A lone histidine sits among the charged side chains and small alanines of a helical site on this target, an Hpt domain-containing protein from Planctomycetota. The binder is a nanobody (VHH). Every complex described here is a computed model, and every outcome is a prediction drawn from those models rather than a measurement.

Target sequence: MPVPPNTPGPQSQQSPIVSEFASDPDMAELVALFVQEMPARLASLKASWQSQELSEVQRLAHQIKGASGGYGFSQVGSAAAALEKSLIALSEGSSRSSTDELRSKFDELISLCQRVRT

Starting nanobody: QVQLQESGGGLVQAGSSLRLACAATGSIFKIDLMGWYRQAPGKQRGMVAIILFNGYTQYADSVKGRFTISRDNAKNTVYLQMNSLKPEDTATYYCHAEVDELVDGEDVFAPYWGQGTQVTVSS

Structure prediction before any mutation:
Amino acid sequence: MPVPPNTPGPQSQQSPIVSEFASDPDMAELVALFVQEMPARLASLKASWQSQELSEVQRLAHQIKGASGGYGFSQVGSAAAALEKSLIALSEGSSRSSTDELRSKFDELISLCQRVRT
Amino acid sequence: QVQLQESGGGLVQAGSSLRLACAATGSIFKIDLMGWYRQAPGKQRGMVAIILFNGYTQYADSVKGRFTISRDNAKNTVYLQMNSLKPEDTATYYCHAEVDELVDGEDVFAPYWGQGTQVTVSS
Repeated sequence: MPVPPNTPGPQSQQSPIVSEFASDPDMAELVALFVQEMPARLASLKASWQSQELSEVQRLAHQIKGASGGYGFSQVGSAAAALEKSLIALSEGSSRSSTDELRSKFDELISLCQRVRT
Repeated sequence: QVQLQESGGGLVQAGSSLRLACAATGSIFKIDLMGWYRQAPGKQRGMVAIILFNGYTQYADSVKGRFTISRDNAKNTVYLQMNSLKPEDTATYYCHAEVDELVDGEDVFAPYWGQGTQVTVSS
């Protein structure tokens, strides 16, 4: 007995992100390994944010930028770069980005990282 | 250049323990992720355990409670303590490291893999 859905399904809000190299057999193994590693990176990033260790958040964003670019996740890389750039500017005293802007970039990066799939 | 050298593999009976070590050497100033991966015949290489510089770890479900990863950041060395070994743990075990290097003032991501060490667990 089908009932029409009253709420959006998960795919309508959070599409999976696959690598630009997903069909390249030379890259497929490395892409899969990157995806397997993401939960540890997410756990570390969330814990550092919750503890207000912004220098560690900056370091982790830098590493995600490099790794995601290397494995063909350019959308993740761009979000990581944006967060890193804002944190560098903040640490140098050259930006007055609001706490809300930093949180928005952090949340976007977390959301994208959660969506990576082989 | 960075080199990863594994040690500690071998042939053991089921229920035994082994400790793998992997030392990263070369012009290294930062290694964020280190880990152990394995490949059995006819299978894809898969994660066994990883450890980040700050101590966060992740394990494959099949090894949780039996294997423990650790690292010595001063020696750029990662260890895998493998207890209660089973025949299904038989594989080539590879060390992996993700190195953040300064090249001409820019940070460059560079993944490295060891040559592998064989672990064979007989019943």

Residues are numbered sequentially along each chain, not by an antibody scheme. Each design is made from and compared with the baseline, the best design so far.

## Design 1: N54→D and D107→F

In the binder's CDR2, N54 hydrogen-bonds to target S44 and E56. In CDR3, D107 hydrogen-bonds to the target's histidine, H62. What happens with N54→D and D107→F?

Prediction: This is a far poorer predicted binder, with no reliable pose. Aspartate may be repelled by E56, though phenylalanine also gives up a polar side chain beside H62.

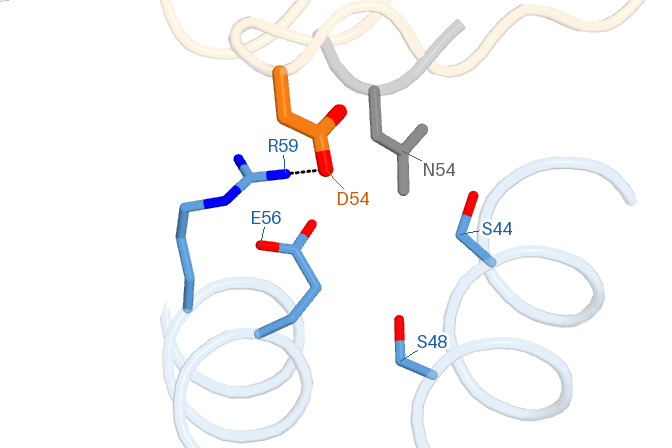
N54→D near target S44, E56 and R59, with the old side chain gray, the new one orange and target residues blue. Here and below, any dashes link polar atoms that lie close in one sampled model; the text counts only contacts that most of the models share.

## Design 2: Q58→E and F109→W

Binder Q58 hydrogen-bonds to the backbone of target Q36 and A40 and rests against P39 and A40. Binder F109 covers target G66, A67 and Y71. How do Q58→E and F109→W fare?

Prediction: The pair is predicted to be highly advantageous and enters the baseline. E58 retains only the P39 contact, while W109 adds target Q63. The larger ring plausibly suits the open surface left by glycine and alanine, but neither mutation is tested alone.

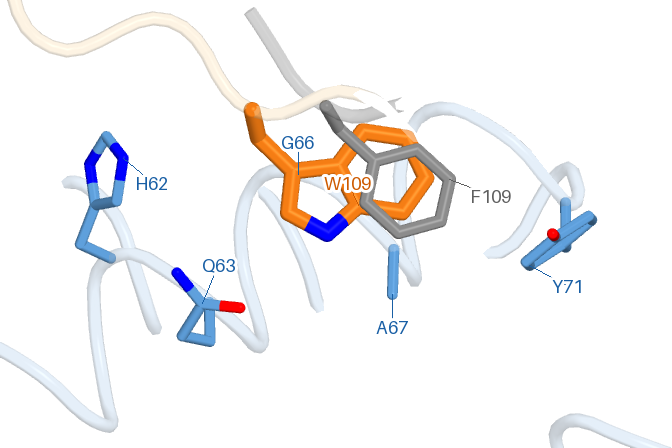
F109→W beside target Q63, G66, A67 and Y71.

## Design 3: D32→E, Y56→V and D107→S

Binder D32 forms a salt bridge with target R59 and touches Q63. Binder Y56 lies across target A43, S44 and A47, and D107 now grazes H62. What follows from D32→E, Y56→V and D107→S?

Prediction: The result is a much poorer predicted binder. E32 keeps the salt bridge and S107 hydrogen-bonds to H62, but V56 trades A43 and A47 for target A40. Losing the ring's broad cover may contribute.

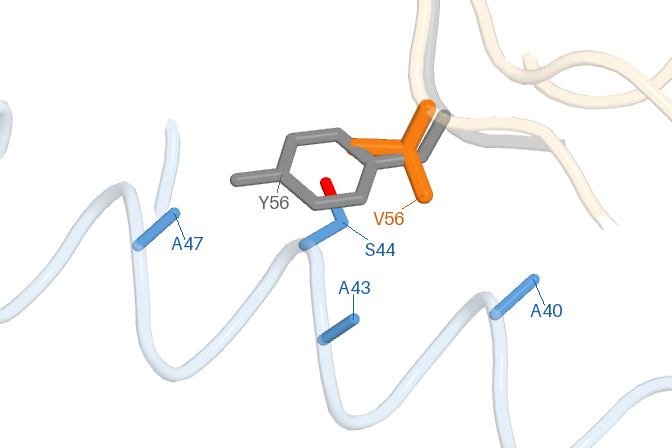
Y56→V with target A40, A43, S44 and A47.

## Design 4: I50→R and E58→I

Binder I50 sits against target E37 and A40, and binder E58 against target P39. Do I50→R and E58→I suit this stretch?

Prediction: They are predicted to be severely damaging, and the model cannot place the binder with confidence. Although arginine could in principle pair with E37, it may be too long for the space. The share due to I58 is unknown.

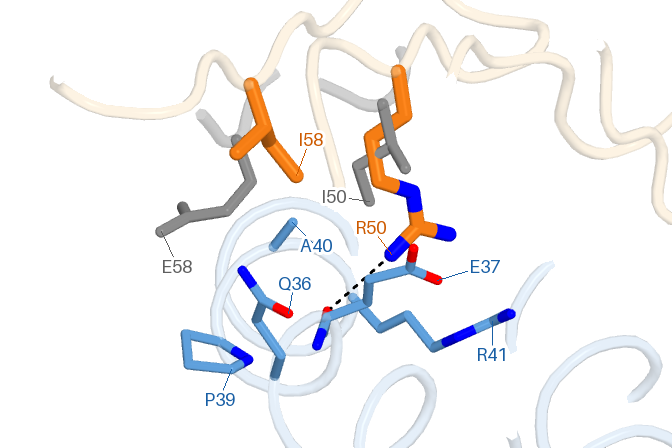
I50→R and E58→I near target E37, P39, A40 and R41.

## Design 5: D100→F and D107→S

Binder D100 hydrogen-bonds to target H62 and Q63, while D107 only brushes H62. What is the effect of D100→F with D107→S?

Prediction: This design is a far poorer predicted binder. No dependable pose emerges, perhaps because a phenylalanine side chain cannot replace the hydrogen bonds of D100. S107 may also play a part.

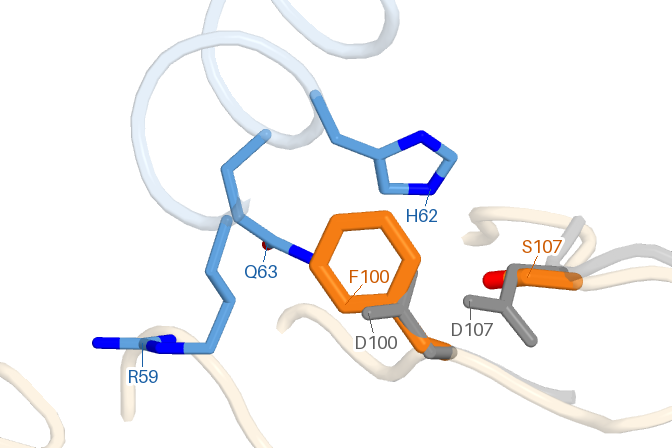
D100→F and D107→S, overlaid on the baseline pose beside target R59, H62 and Q63.

## Design 6: I31→Y and D107→E

I31, in the binder's CDR1, has no steady partner, and D107 skims target H62. Where do I31→Y and D107→E lead?

Prediction: They give a better predicted binder, which becomes the baseline. Backbone hydrogen bonds link Y31 to target R59 and E107 to H62. Binder F53 now meets target E56, L60 and Q63, and binder K30 no longer holds its positive charge near R59. The gain may come from how the loops settle.

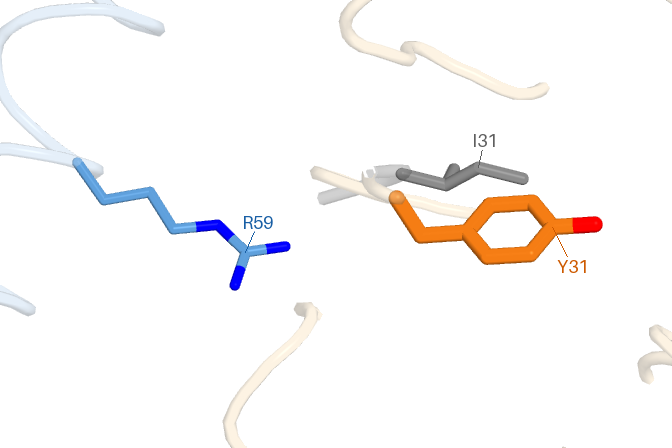
I31→Y next to target R59.

## Design 7: D32→E and L33→Y

In this baseline, binder D32 pairs with target R41 and touches Q63, while binder L33 leans on target E37. How does the interface take D32→E and L33→Y?

Prediction: The mutations are predicted to be very damaging, leaving no trustworthy pose. Both enlarge their side chains, so crowding is a possible cause.

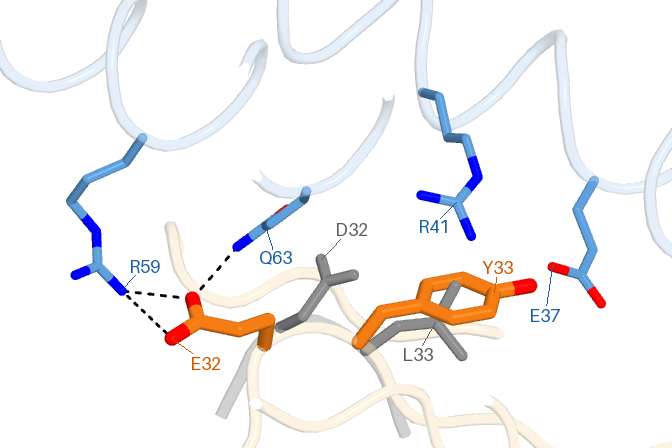
D32→E and L33→Y among target E37, R41, R59 and Q63.

## Design 8: D32→T and D100→N

Binder D32 contacts target R41 and Q63, and binder D100 hydrogen-bonds to target H62. What comes of the uncharged replacements D32→T and D100→N?

Prediction: A much poorer predicted binder results. T32 hydrogen-bonds to Q63 but has no salt bridge, and N100 makes only faint contact with target R59 and H62. Negative charge probably matters near the target's arginines, at one position or both.

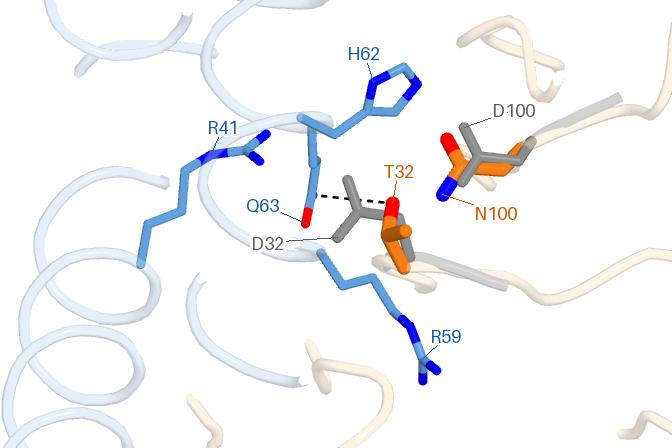
D32→T and D100→N with target R41, R59, H62 and Q63.

## Design 9: L52→Q and Y56→V

Binder L52 rests on target A40, and Y56 spans target A43, S44 and A47. What do L52→Q and Y56→V do here?

Prediction: Together they are predicted to be strongly damaging, and the binder's placement is uncertain. Alanine side chains offer glutamine no hydrogen bonds and valine covers less than tyrosine, so nonpolar packing likely suffers.

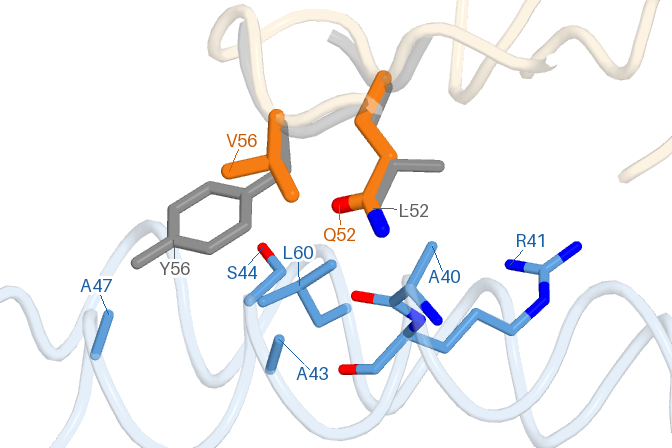
L52→Q and Y56→V, superimposed on the baseline pose near target A40, A43, S44 and A47.

## Design 10: Y31→W, E58→F and E98→H

Binder Y31 has a backbone hydrogen bond with target R59, and E58 now touches target A40. Binder E98 forms a salt bridge with target R41 but lies near the like-charged E37. How do Y31→W, E58→F and E98→H compare?

Prediction: This is a poorer predicted binder. W31 keeps the backbone bond, F58 covers target P39 and A40, and H98 hydrogen-bonds to R41. Losing the salt bridge may cost more than easing the repulsion gains.

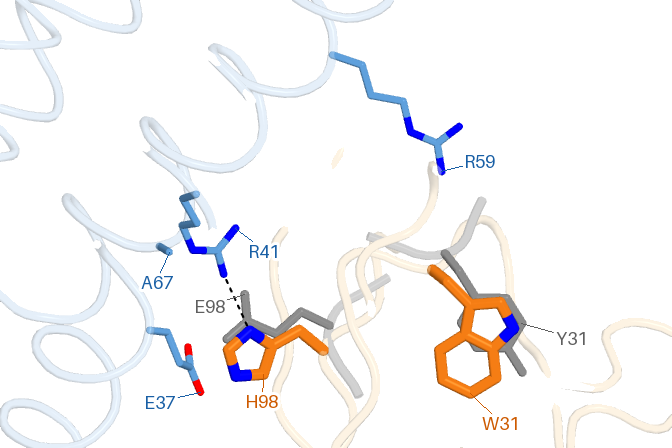
E98→H and Y31→W near target E37, R41 and R59.

## Design 11: K30→S, Y31→V and I50→V

Binder K30 and Y31 both contact target R59, while I50 presses against target E37 and A40. What happens when all three shrink, through K30→S, Y31→V and I50→V?

Prediction: The set is predicted to be advantageous, and all three join the baseline. V31 preserves the backbone bond to R59, which suggests that bond needs no ring. S30 and V50 only graze their partners, and binder E58 regains target P39. These contacts do not clearly explain the gain.

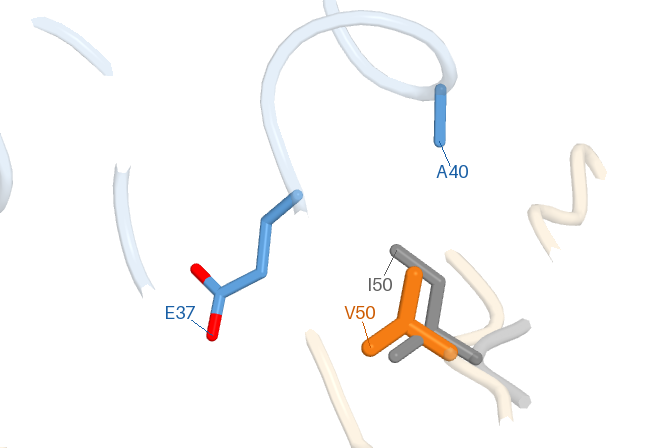
I50→V beside target E37 and A40.

## Design 12: V50→G and F53→D

Binder V50 lightly touches target E37 and A40, and F53 lies against target R59, L60 and Q63. How do V50→G and F53→D turn out?

Prediction: They make a far poorer predicted binder, without a convincing pose. Aspartate might attract R59, but it sacrifices the ring's packing and brings negative charge near target E56. Glycine could also leave a gap.

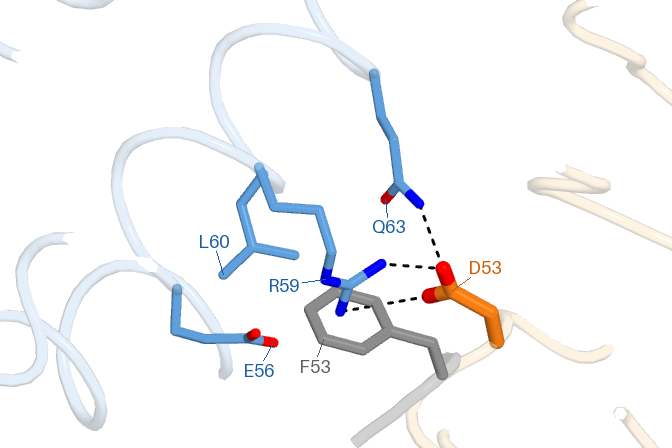
F53→D among target E56, R59, L60 and Q63.

## Design 13: Y56→W and W109→N

Binder Y56 covers target A43, S44 and A47, while W109 now stretches over target G66, A67, G70 and Y71. What is the balance of Y56→W and W109→N?

Prediction: The exchange is predicted to be highly damaging. W56 adds target A40, but N109 loses G70 and Y71, and several polar contacts rearrange elsewhere. Reduced cover at position 109 is a likely contributor.

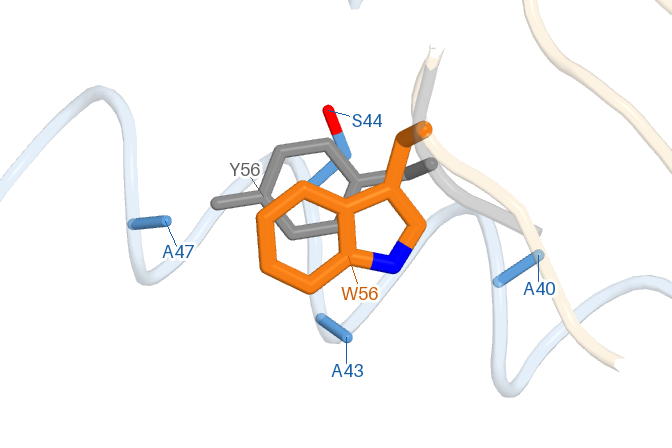
Y56→W over target A40, A43, S44 and A47.

## Design 14: D32→Q and P111→Y

Binder D32 now has a salt bridge to target R59 and a hydrogen bond to Q63. Binder P111 just reaches target Y71. What do D32→Q and P111→Y bring?

Prediction: The design is a much poorer predicted binder. Q32 still touches Q63 but makes neither polar link, and Y111 meets target L30. That new packing apparently cannot offset the lost links, or brings a cost of its own.

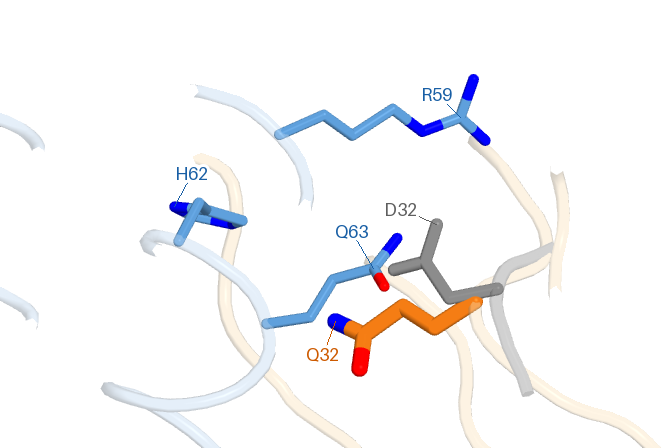
D32→Q near target R59, H62 and Q63.

## Design 15: Y56→Q and H96→Y

Binder Y56 rests on target A43, S44 and A47, and binder H96 has glancing contact with target E37 and Y71. How does the site respond to Y56→Q and H96→Y?

Prediction: The pair is predicted to be severely damaging, and the modeled pose is unreliable. Glutamine lacks a flat ring to lay over the alanines, and Y96 may crowd the interface; either could be responsible.

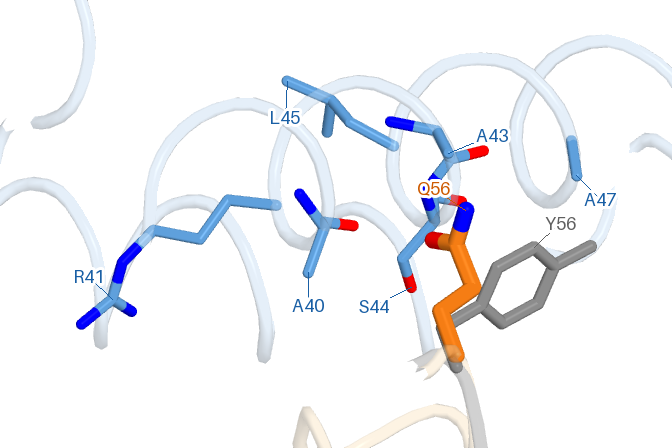
Y56→Q, laid onto the baseline pose near target A43, S44 and A47.

## Design 16: F53→Q, Y56→W and W109→L

Binder F53 touches target R59, L60 and Q63, Y56 covers the patch around target S44, and W109 covers target G66, A67, G70 and Y71. What results from F53→Q, Y56→W and W109→L?

Prediction: This combination is a far poorer predicted binder. Q53 hydrogen-bonds to R59 but loses L60 and Q63, and L109 misses G70 and Y71. Lost aromatic packing is a plausible cause. W56 keeps the tyrosine's contacts, though its own effect is never isolated.

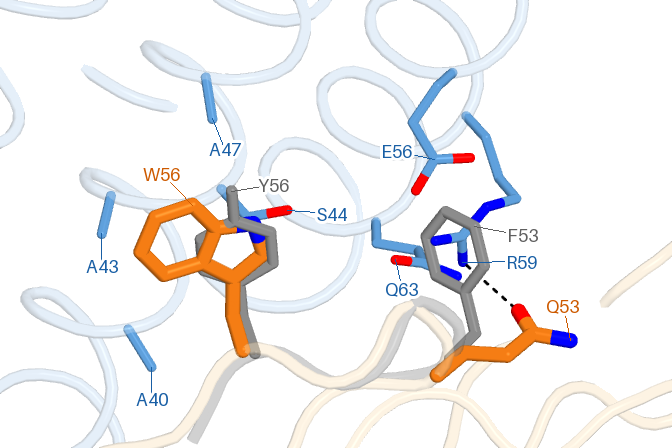
Y56→W and F53→Q with target A43, S44, A47, R59 and Q63.

## What the predictions favor

Design 11 is the best overall and a far better predicted binder than the start. Relative to the start, it carries K30→S, I31→V, I50→V, Q58→E, D107→E and F109→W, and its interface is modeled with confidence.

Final nanobody: QVQLQESGGGLVQAGSSLRLACAATGSIFSVDLMGWYRQAPGKQRGMVAVILFNGYTEYADSVKGRFTISRDNAKNTVYLQMNSLKPEDTATYYCHAEVDELVDGEEVWAPYWGQGTQVTVSS

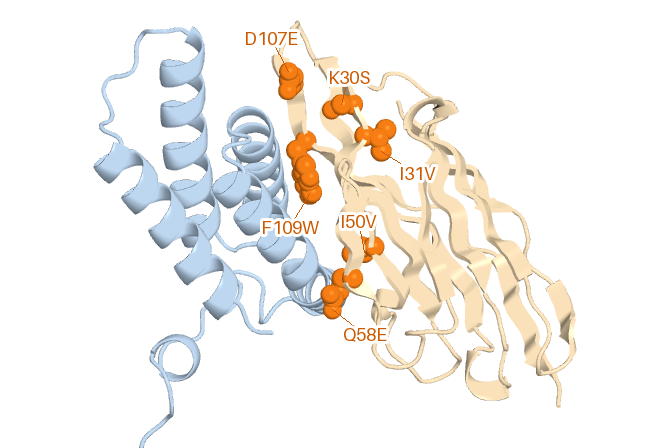
The final complex, with the target pale blue, the binder pale orange and side chains that differ from the start as orange spheres.

Because the mutations come in groups, preferences at single positions are inferences. The predictions favor three aromatic binder side chains on the target's helices: F53 against R59, L60 and Q63; Y56 across A43, S44 and A47; and W109 over G66, A67, G70 and Y71.

They also favor keeping the polar links: binder D32 with target R59 or R41, binder E98 with R41, binder D100 with H62, and a neutral N54 with target S44 and E56. Small side chains suffice at binder positions 30 and 31, and modest nonpolar ones suit 33, 50 and 52, facing target E37 and A40. The binder's framework residues Y37, R45, M47 and W113, never varied, complete the interface along the target's stretch from E29 to E37.

On the binder, the predictions argue against replacing the three rings with smaller or polar side chains, lengthening D32, removing the charges at 32, 98 and 100, placing new acids near target E56, and adding bulk at 33, 50 or 96.